# Side chains at the interface of a minibinder and a Trichinella protein

The target is a MADF domain-containing protein from Trichinella, and the sequence used here may be just one domain of it.

Target sequence: MNNQEEELKLIWFELTDFTDHNVKIKWWERICNAYNHPLRQYHTLKRIWQLFKYYDQCRHLFSNAKAVAFSIFFHNICYNPNSNSNEQESAVIFQEFADEAHYEDASFS

Starting binder, 72 residues: SAEEKQEKLELAIVESLEELMETMLADPEFDDEEYELFKSIAKVAISVFKSGKAKKKLQKVLKEFEKRYAAQ

Co-folded model of the target and the binder:
């Protein structure tokens, strides 16, 4: 596990502190598997990590910082280069998480 | 109402994404990969937003982002 992945794991666990540890661990593994998938050429954990550097600089200005962070983690969690419905499928996956985690302010539902 | 709560939530997300955009554009080392990533996030949000007002506002933010990036 590289340093960027460890930093993202800490961000994820802080973001999901409101829910059961089993749920946060399960979904962290799903995020890692999705973005580390060998078919990914473009949307990797490195790119998510880079965006979180900007997020950290301006999070104090956000009116909804949690929703932005979830958007970053889930925006392309479903990726099939032969599909034209990846955004919709990623939103469905986020709703699965929100239901399991009891996240009532889900921004993508 | 539930519709008003959802619109308020979505507008707050738009405001937060706009702040992220400004921070990214202010960095002279901001690059094409981060540009495409922000565009992807904005497009997903636009596609799932239920409020027409929030959709239109985020579409304007994305258009401004593209214009300002092209000017750099």
């Amino acid at each position: 596990m590289n340093n960027q992945e460890e930093e993202l794991k800490l961000i994820w666990f802080e973001l999901t502190d409101f829910t059961d540890h089993n749920v946060k661990i399960k979904w962290w593994e799903r995020i890692c598997n999705a973005y580390n998938h060998p078919l990914r050429q473009y949307h990797t954990l490195k790119r998510i990590w880079q965006l979180f550097k900007y997020y950290d600089q301006c999070r104090h200005l956000f009116s909804n910082a949690k929703a932005v962070a979830f958007s970053i983690f889930f925006h392309n969690i479903c990726y099939n280069p032969n599909s034209n419905s990846n955004e919709q499928e990623s939103a469905v996956i986020f709703q699965e998480f929100a239901d399991e985690a009891h996240y009532e302010d889900a921004s993508f539902s | 109402s539930a519709e008003e709560k959802q619109e308020k939530l979505e507008l707050a997300i738009v405001e937060s994404l706009e702040e992220l955009m400004e921070t990214m554009l202010a960095d002279p080392e901001f690059d094409d990969e981060e540009y495409e990533l922000f565009k992807s996030i904005a497009k997903v949000a636009i596609s799932v937003f239920k409020s027409g007002k929030a959709k239109k506002k985020l579409q304007k933010v994305l258009k401004e982002f593209e214009k300002r990036y092209a000017a750099q």

The site on the target is mostly helical. It includes hydrophobic and aromatic residues such as Leu51, Tyr54 and Ile72, polar ones such as His75 and Glu87, and a loop bearing Phe62, Ser63 and Asn64. The binder faces it with two helices.

All structures and binding outcomes here are computed rather than measured, and may be mistaken. Each step edits the incumbent, the best design so far, and is judged against it.

## Step 1: p.Ser16Ala

In terms of predicted binding, p.Ser16Ala is a setback from the incumbent. Ser16, in binder helix 1, rests against target Phe62 and hydrogen-bonds to the backbone of Ser63 and Asn64. Alanine lacks the hydroxyl, which may explain why the variant cannot be placed reliably on the target. Serine stays.

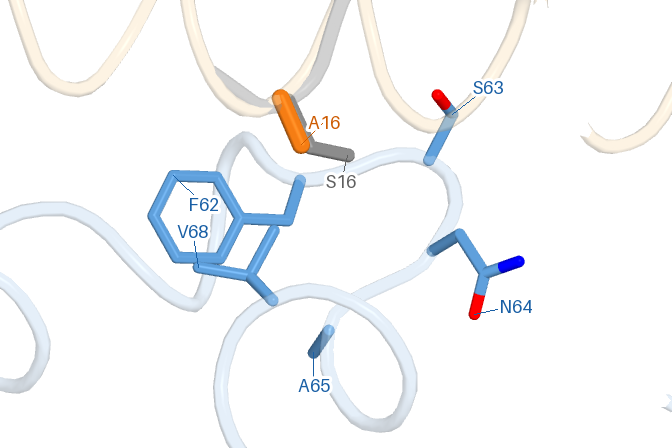
Binder p.Ser16Ala is overlaid on the earlier pose, with the old side chain gray, the new one orange, and target residues including Phe62, Ser63 and Asn64 blue. The close-ups each come from a single predicted structure, whose polar contacts are dashed; the text counts only contacts that most of the models share.

## Step 2: p.Leu9Ala

If p.Leu9Ala is tested, it is expected to come out about level with the incumbent. Leu9 in binder helix 1 only grazes target Asn64 and Asp105, and alanine still brushes Asn64. Elsewhere, binder Glu34 loses contact with target Gln50 at no apparent cost. The edit is not kept.

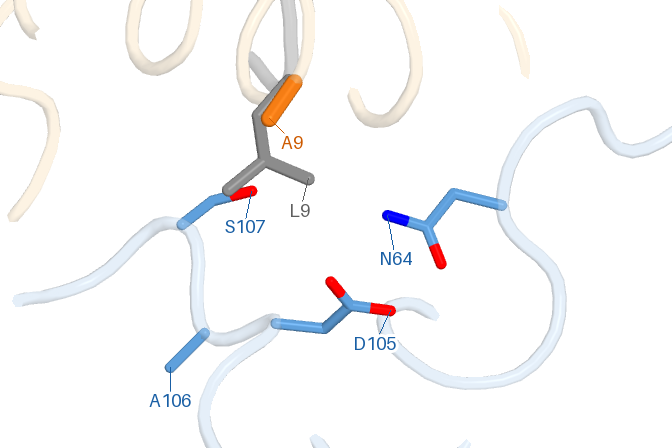
Binder p.Leu9Ala is shown near target Asn64, Asp105, Ala106 and Ser107.

## Step 3: p.Glu15Trp

With p.Glu15Trp on the binder, predicted binding is down against the incumbent. Glu15 in helix 1 hydrogen-bonds to target Ser63. A bulky indole is probably a poor substitute for a carboxylate beside this polar loop residue, though the variant's pose is uncertain. Glutamate stays.

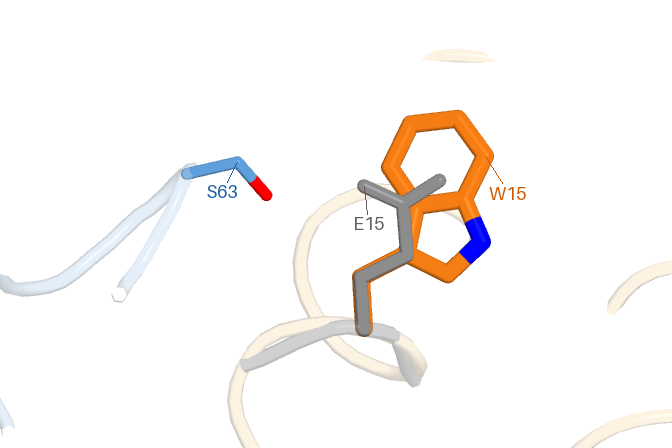
Binder p.Glu15Trp is shown beside target Ser63.

## Step 4: p.Gln6Glu + p.Met24Leu

The p.Gln6Glu + p.Met24Leu pair is predicted to compromise affinity. In binder helix 1, Gln6 skims target Ser107 and Ser109, while Met24 lies against Leu51 and Tyr54. No dependable pose emerges, and the effect of the added charge cannot be separated from that of the reshaped hydrophobic side chain. Both edits are dropped.

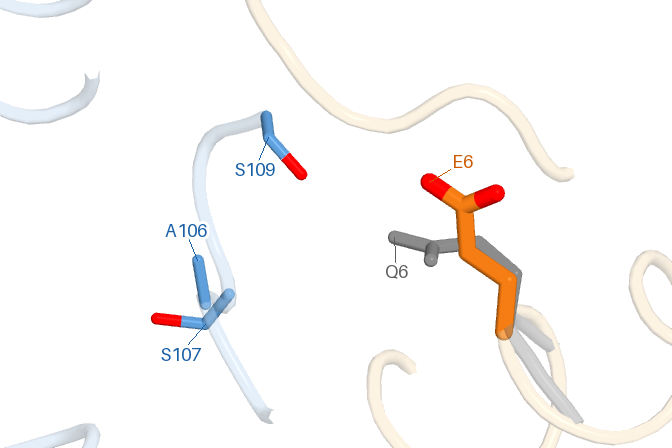
Binder p.Gln6Glu is overlaid on the earlier pose near target Ala106, Ser107 and Ser109.

## Step 5: p.Glu15Gln

With p.Glu15Gln, the binder's computed affinity falls. Glutamine could in principle keep the hydrogen bond to target Ser63, yet the complex is poorly defined. Since tryptophan also loses ground, the negative charge may matter at binder position 15. The incumbent stands.

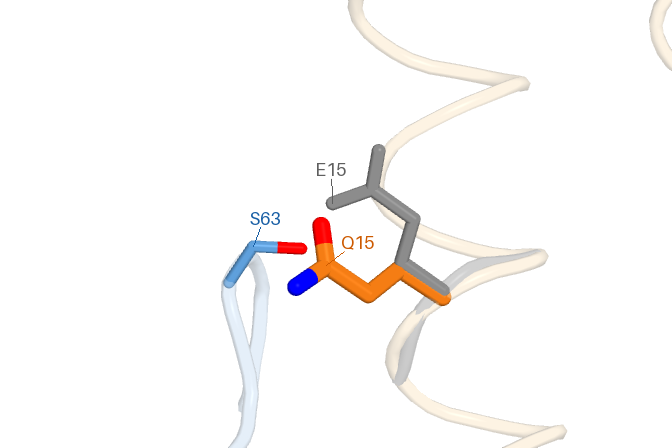
Binder p.Glu15Gln is overlaid on the earlier pose beside target Ser63.

## Step 6: p.Leu9Met

Note that p.Leu9Met is expected to leave the strength of the complex about unchanged. Methionine, like alanine, makes only glancing contact with target Asn64, suggesting that this binder position contributes little. Leucine remains.

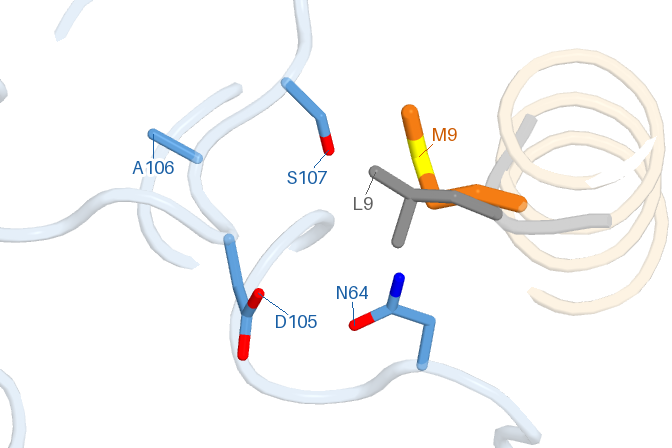
Binder p.Leu9Met is shown near target Asn64, Asp105, Ala106 and Ser107.

## Step 7: p.Leu20Trp + p.Leu37Gln

For modelled binding, p.Leu20Trp + p.Leu37Gln is a move backward from the incumbent. Binder Leu20 in helix 1 nestles among target Leu51, Tyr54, Cys58 and Phe62. Binder Leu37 in helix 2 meets target Arg47, Leu51 and His75. Tryptophan may crowd its patch, or glutamine may be too polar for its own, but the variant has no trustworthy pose and neither edit is isolated. Neither is kept.

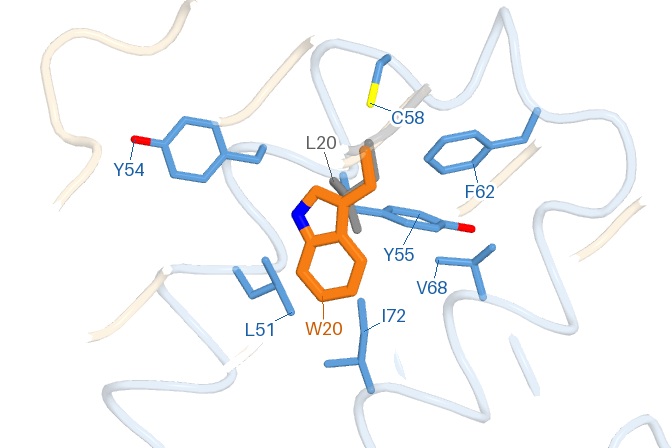
Binder p.Leu20Trp is overlaid on the earlier pose among target Leu51, Tyr54, Cys58, Phe62 and their neighbors.

## Step 8: p.Glu34Gln

In a test, p.Glu34Gln is predicted to finish behind the incumbent. Glu34 in binder helix 2 touches target Gln50 and Tyr54 and hydrogen-bonds to the tyrosine. A neutral amide generally accepts such a bond less strongly than a carboxylate, a plausible explanation although the new contacts are unresolved. Glutamate stays.

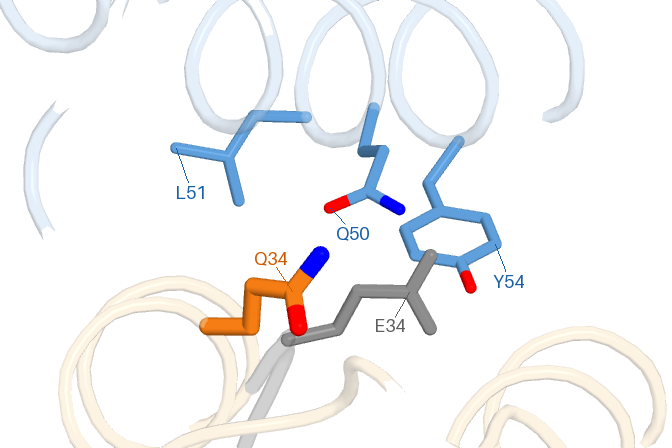
Binder p.Glu34Gln is shown with target Gln50, Leu51 and Tyr54.

## Step 9: p.Met24Ile

Placing p.Met24Ile on the binder sends predicted binding down. Flexible methionine fits against target Leu51 and Tyr54, whereas the isoleucine variant finds no convincing placement. Branching may suit this spot poorly, which would also fit the paired leucine edit in step 4. Methionine stays.

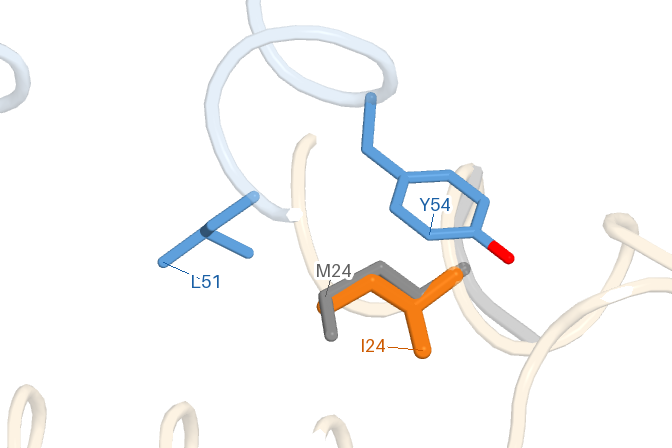
Binder p.Met24Ile is overlaid on the earlier pose against target Leu51 and Tyr54.

## Step 10: p.Val44Leu

The p.Val44Leu edit greatly boosts predicted affinity. Val44 in binder helix 2 contacts target His75 and Glu87. Leucine keeps His75 and trades Glu87 for Ser71, Phe74, Ser90 and Ala91, so its extra length probably fills space between the target's helices.

Nearby, binder Ser40, Ile41 and Lys43 gain contacts with target His75, Ser71 and Glu87 respectively, while binder Glu34 loses target Gln50. This variant becomes the incumbent.

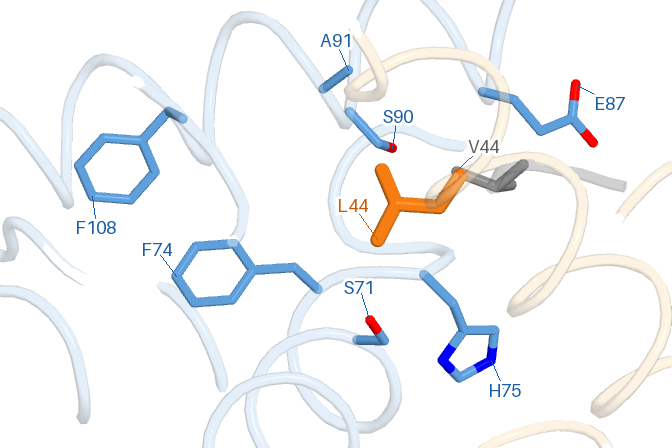
Binder p.Val44Leu is shown with target residues including Ser71, Phe74, His75, Glu87, Ser90 and Ala91.

## Step 11: p.Lys43Leu

With p.Lys43Leu, modelled affinity drops. Both side chains at this position in binder helix 2 lie against target Glu87, so the contacts alone do not explain the loss. Removing a positive charge beside an acidic residue is one possible cause. Lysine stays.

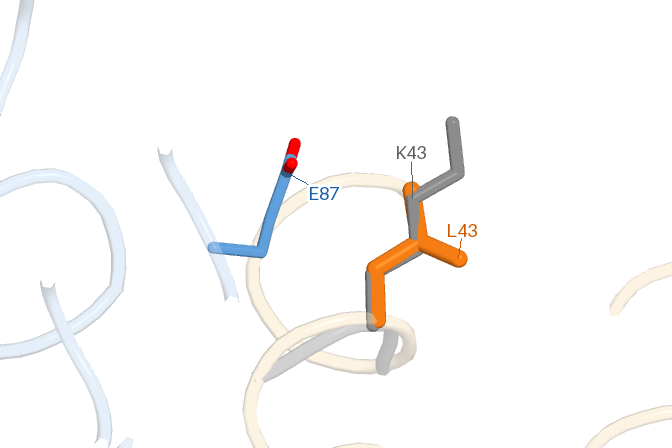
Binder p.Lys43Leu is shown beside target Glu87.

## Step 12: p.Thr23Phe

The p.Thr23Phe edit is expected to weaken the complex. Thr23 in binder helix 1 meets target Gln57 and Cys58, and phenylalanine keeps these while adding Tyr54. More contact need not mean a better fit, and the ring may be too bulky here. Threonine stays.

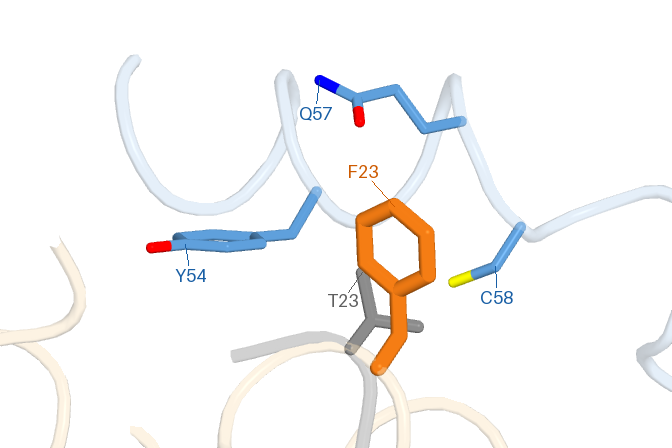
Binder p.Thr23Phe is shown with target Tyr54, Gln57 and Cys58.

## Step 13: p.Phe30Ile

In terms of predicted binding, p.Phe30Ile is neither a clear gain nor a clear loss. From this binder loop, either side chain scarcely reaches target Tyr54, so little seems to be at stake. The incumbent stands.

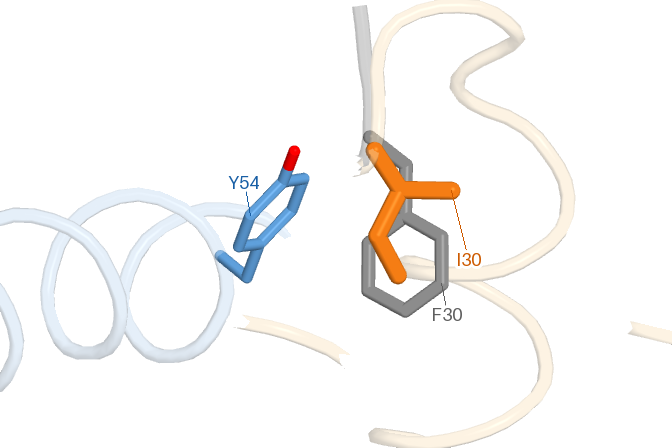
Binder p.Phe30Ile is shown near target Tyr54.

## Step 14: p.Ala12Gly + p.Leu20Ile

If p.Ala12Gly + p.Leu20Ile is tested, it is expected to come out far behind the incumbent. In binder helix 1, Ala12 now rests on target Ser63, and Leu20 on target Tyr54, Cys58 and Phe62. The variant has no reliable bound arrangement. Glycine can loosen a helix and isoleucine branches closer to the backbone than leucine, so either or both could be responsible. Both are dropped.

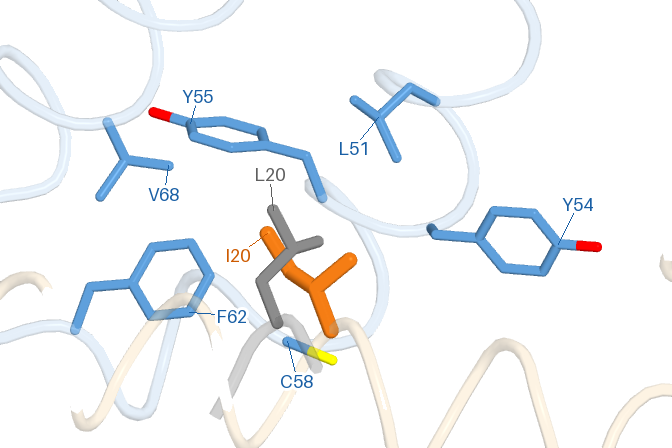
Binder p.Leu20Ile is shown among target residues including Tyr54, Cys58 and Phe62.

## Step 15: p.Glu19Ile + p.Leu44Phe

With p.Glu19Ile + p.Leu44Phe on the binder, computed binding is sharply up. In helix 1, Ile19 keeps glutamate's contacts with target Leu61 and Phe62 and adds Cys58, putting a nonpolar side chain on a nonpolar patch. Binder Phe44 retains leucine's partners and also reaches target Glu87, Phe94 and Phe108.

Binder Ser40 now touches and hydrogen-bonds to target Glu87, while binder Ile41 loses target Ser71. Both edits plausibly improve hydrophobic burial, but their shares of the gain are unknown. Together they make the new incumbent.

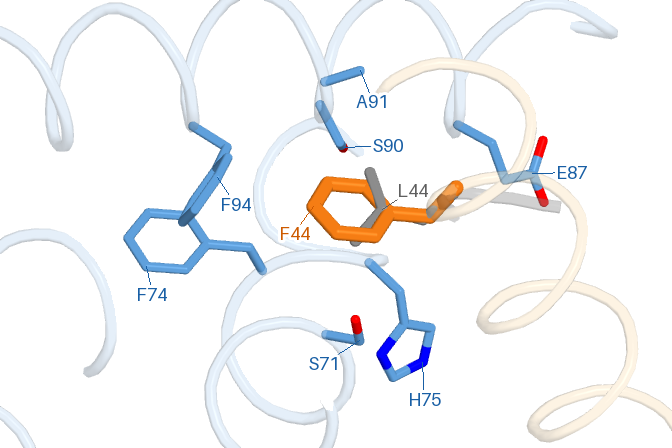
Binder p.Leu44Phe is shown with target residues including Phe74, His75, Glu87 and Phe94.

## Step 16: p.Leu37Ala

The p.Leu37Ala edit is predicted to boost affinity. Alanine in binder helix 2 touches target Arg47 and Leu51, just as leucine does in the incumbent, and binder Phe44 loses target Glu87. These contacts do not account for the gain, though a small, helix-favoring residue may let the surfaces settle more easily. The edit is kept.

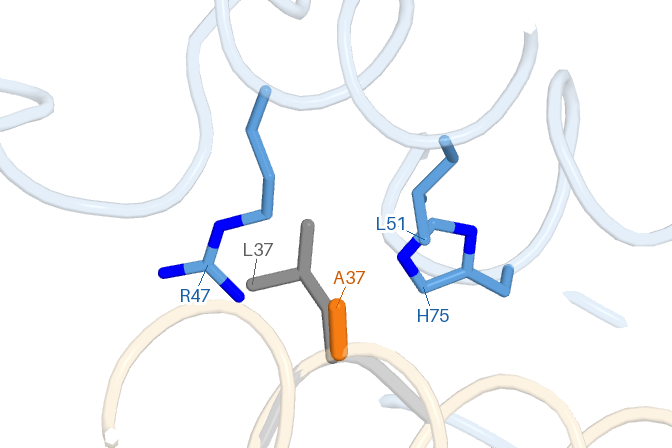
Binder p.Leu37Ala is shown with target Arg47, Leu51 and His75.

## The design with p.Glu19Ile + p.Leu37Ala + p.Val44Phe

This is the best design overall. Its predicted binding is far better than the starting binder's, and its interface is modelled with confidence.

Final sequence: SAEEKQEKLELAIVESLEILMETMLADPEFDDEEYEAFKSIAKFAISVFKSGKAKKKLQKVLKEFEKRYAAQ

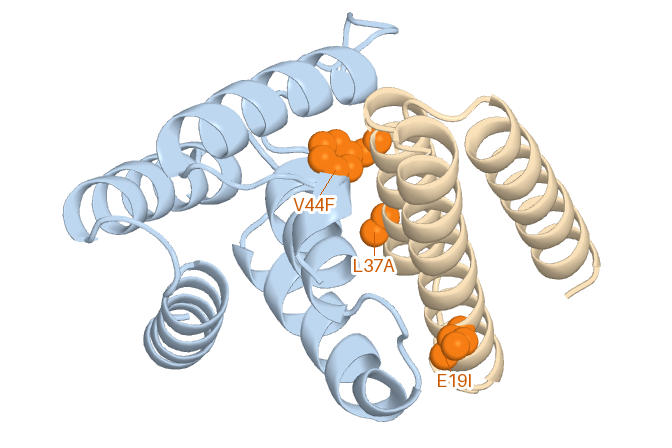
The whole final complex shows the target in pale blue and the binder in pale orange, with the changed side chains Ile19, Ala37 and Phe44 as orange spheres.

## What this target wants from a binder

The predictions favor a large hydrophobic side chain at binder position 44, facing target Phe74, His75 and Ala91. Leucine helps on its own, and phenylalanine paired with nonpolar Ile19 does better still. In that setting, position 37 prefers small alanine to leucine.

They also favor keeping the binder's polar anchors: Ser16 and Glu15 against the target's Ser63 loop, Glu34 against target Tyr54, and Lys43 beside target Glu87. Flexible Met24 suits the surface around target Tyr54. Binder Leu20 appears worth keeping too, although it is changed only in paired edits.

Binder positions 9 and 30 tolerate the replacements tried. The changes predicted to be worth avoiding are removing the hydroxyl at 16, neutralizing 15, 34 or 43, placing a bulky ring at 23 or a branched side chain at 24, and especially combining glycine at 12 with isoleucine at 20.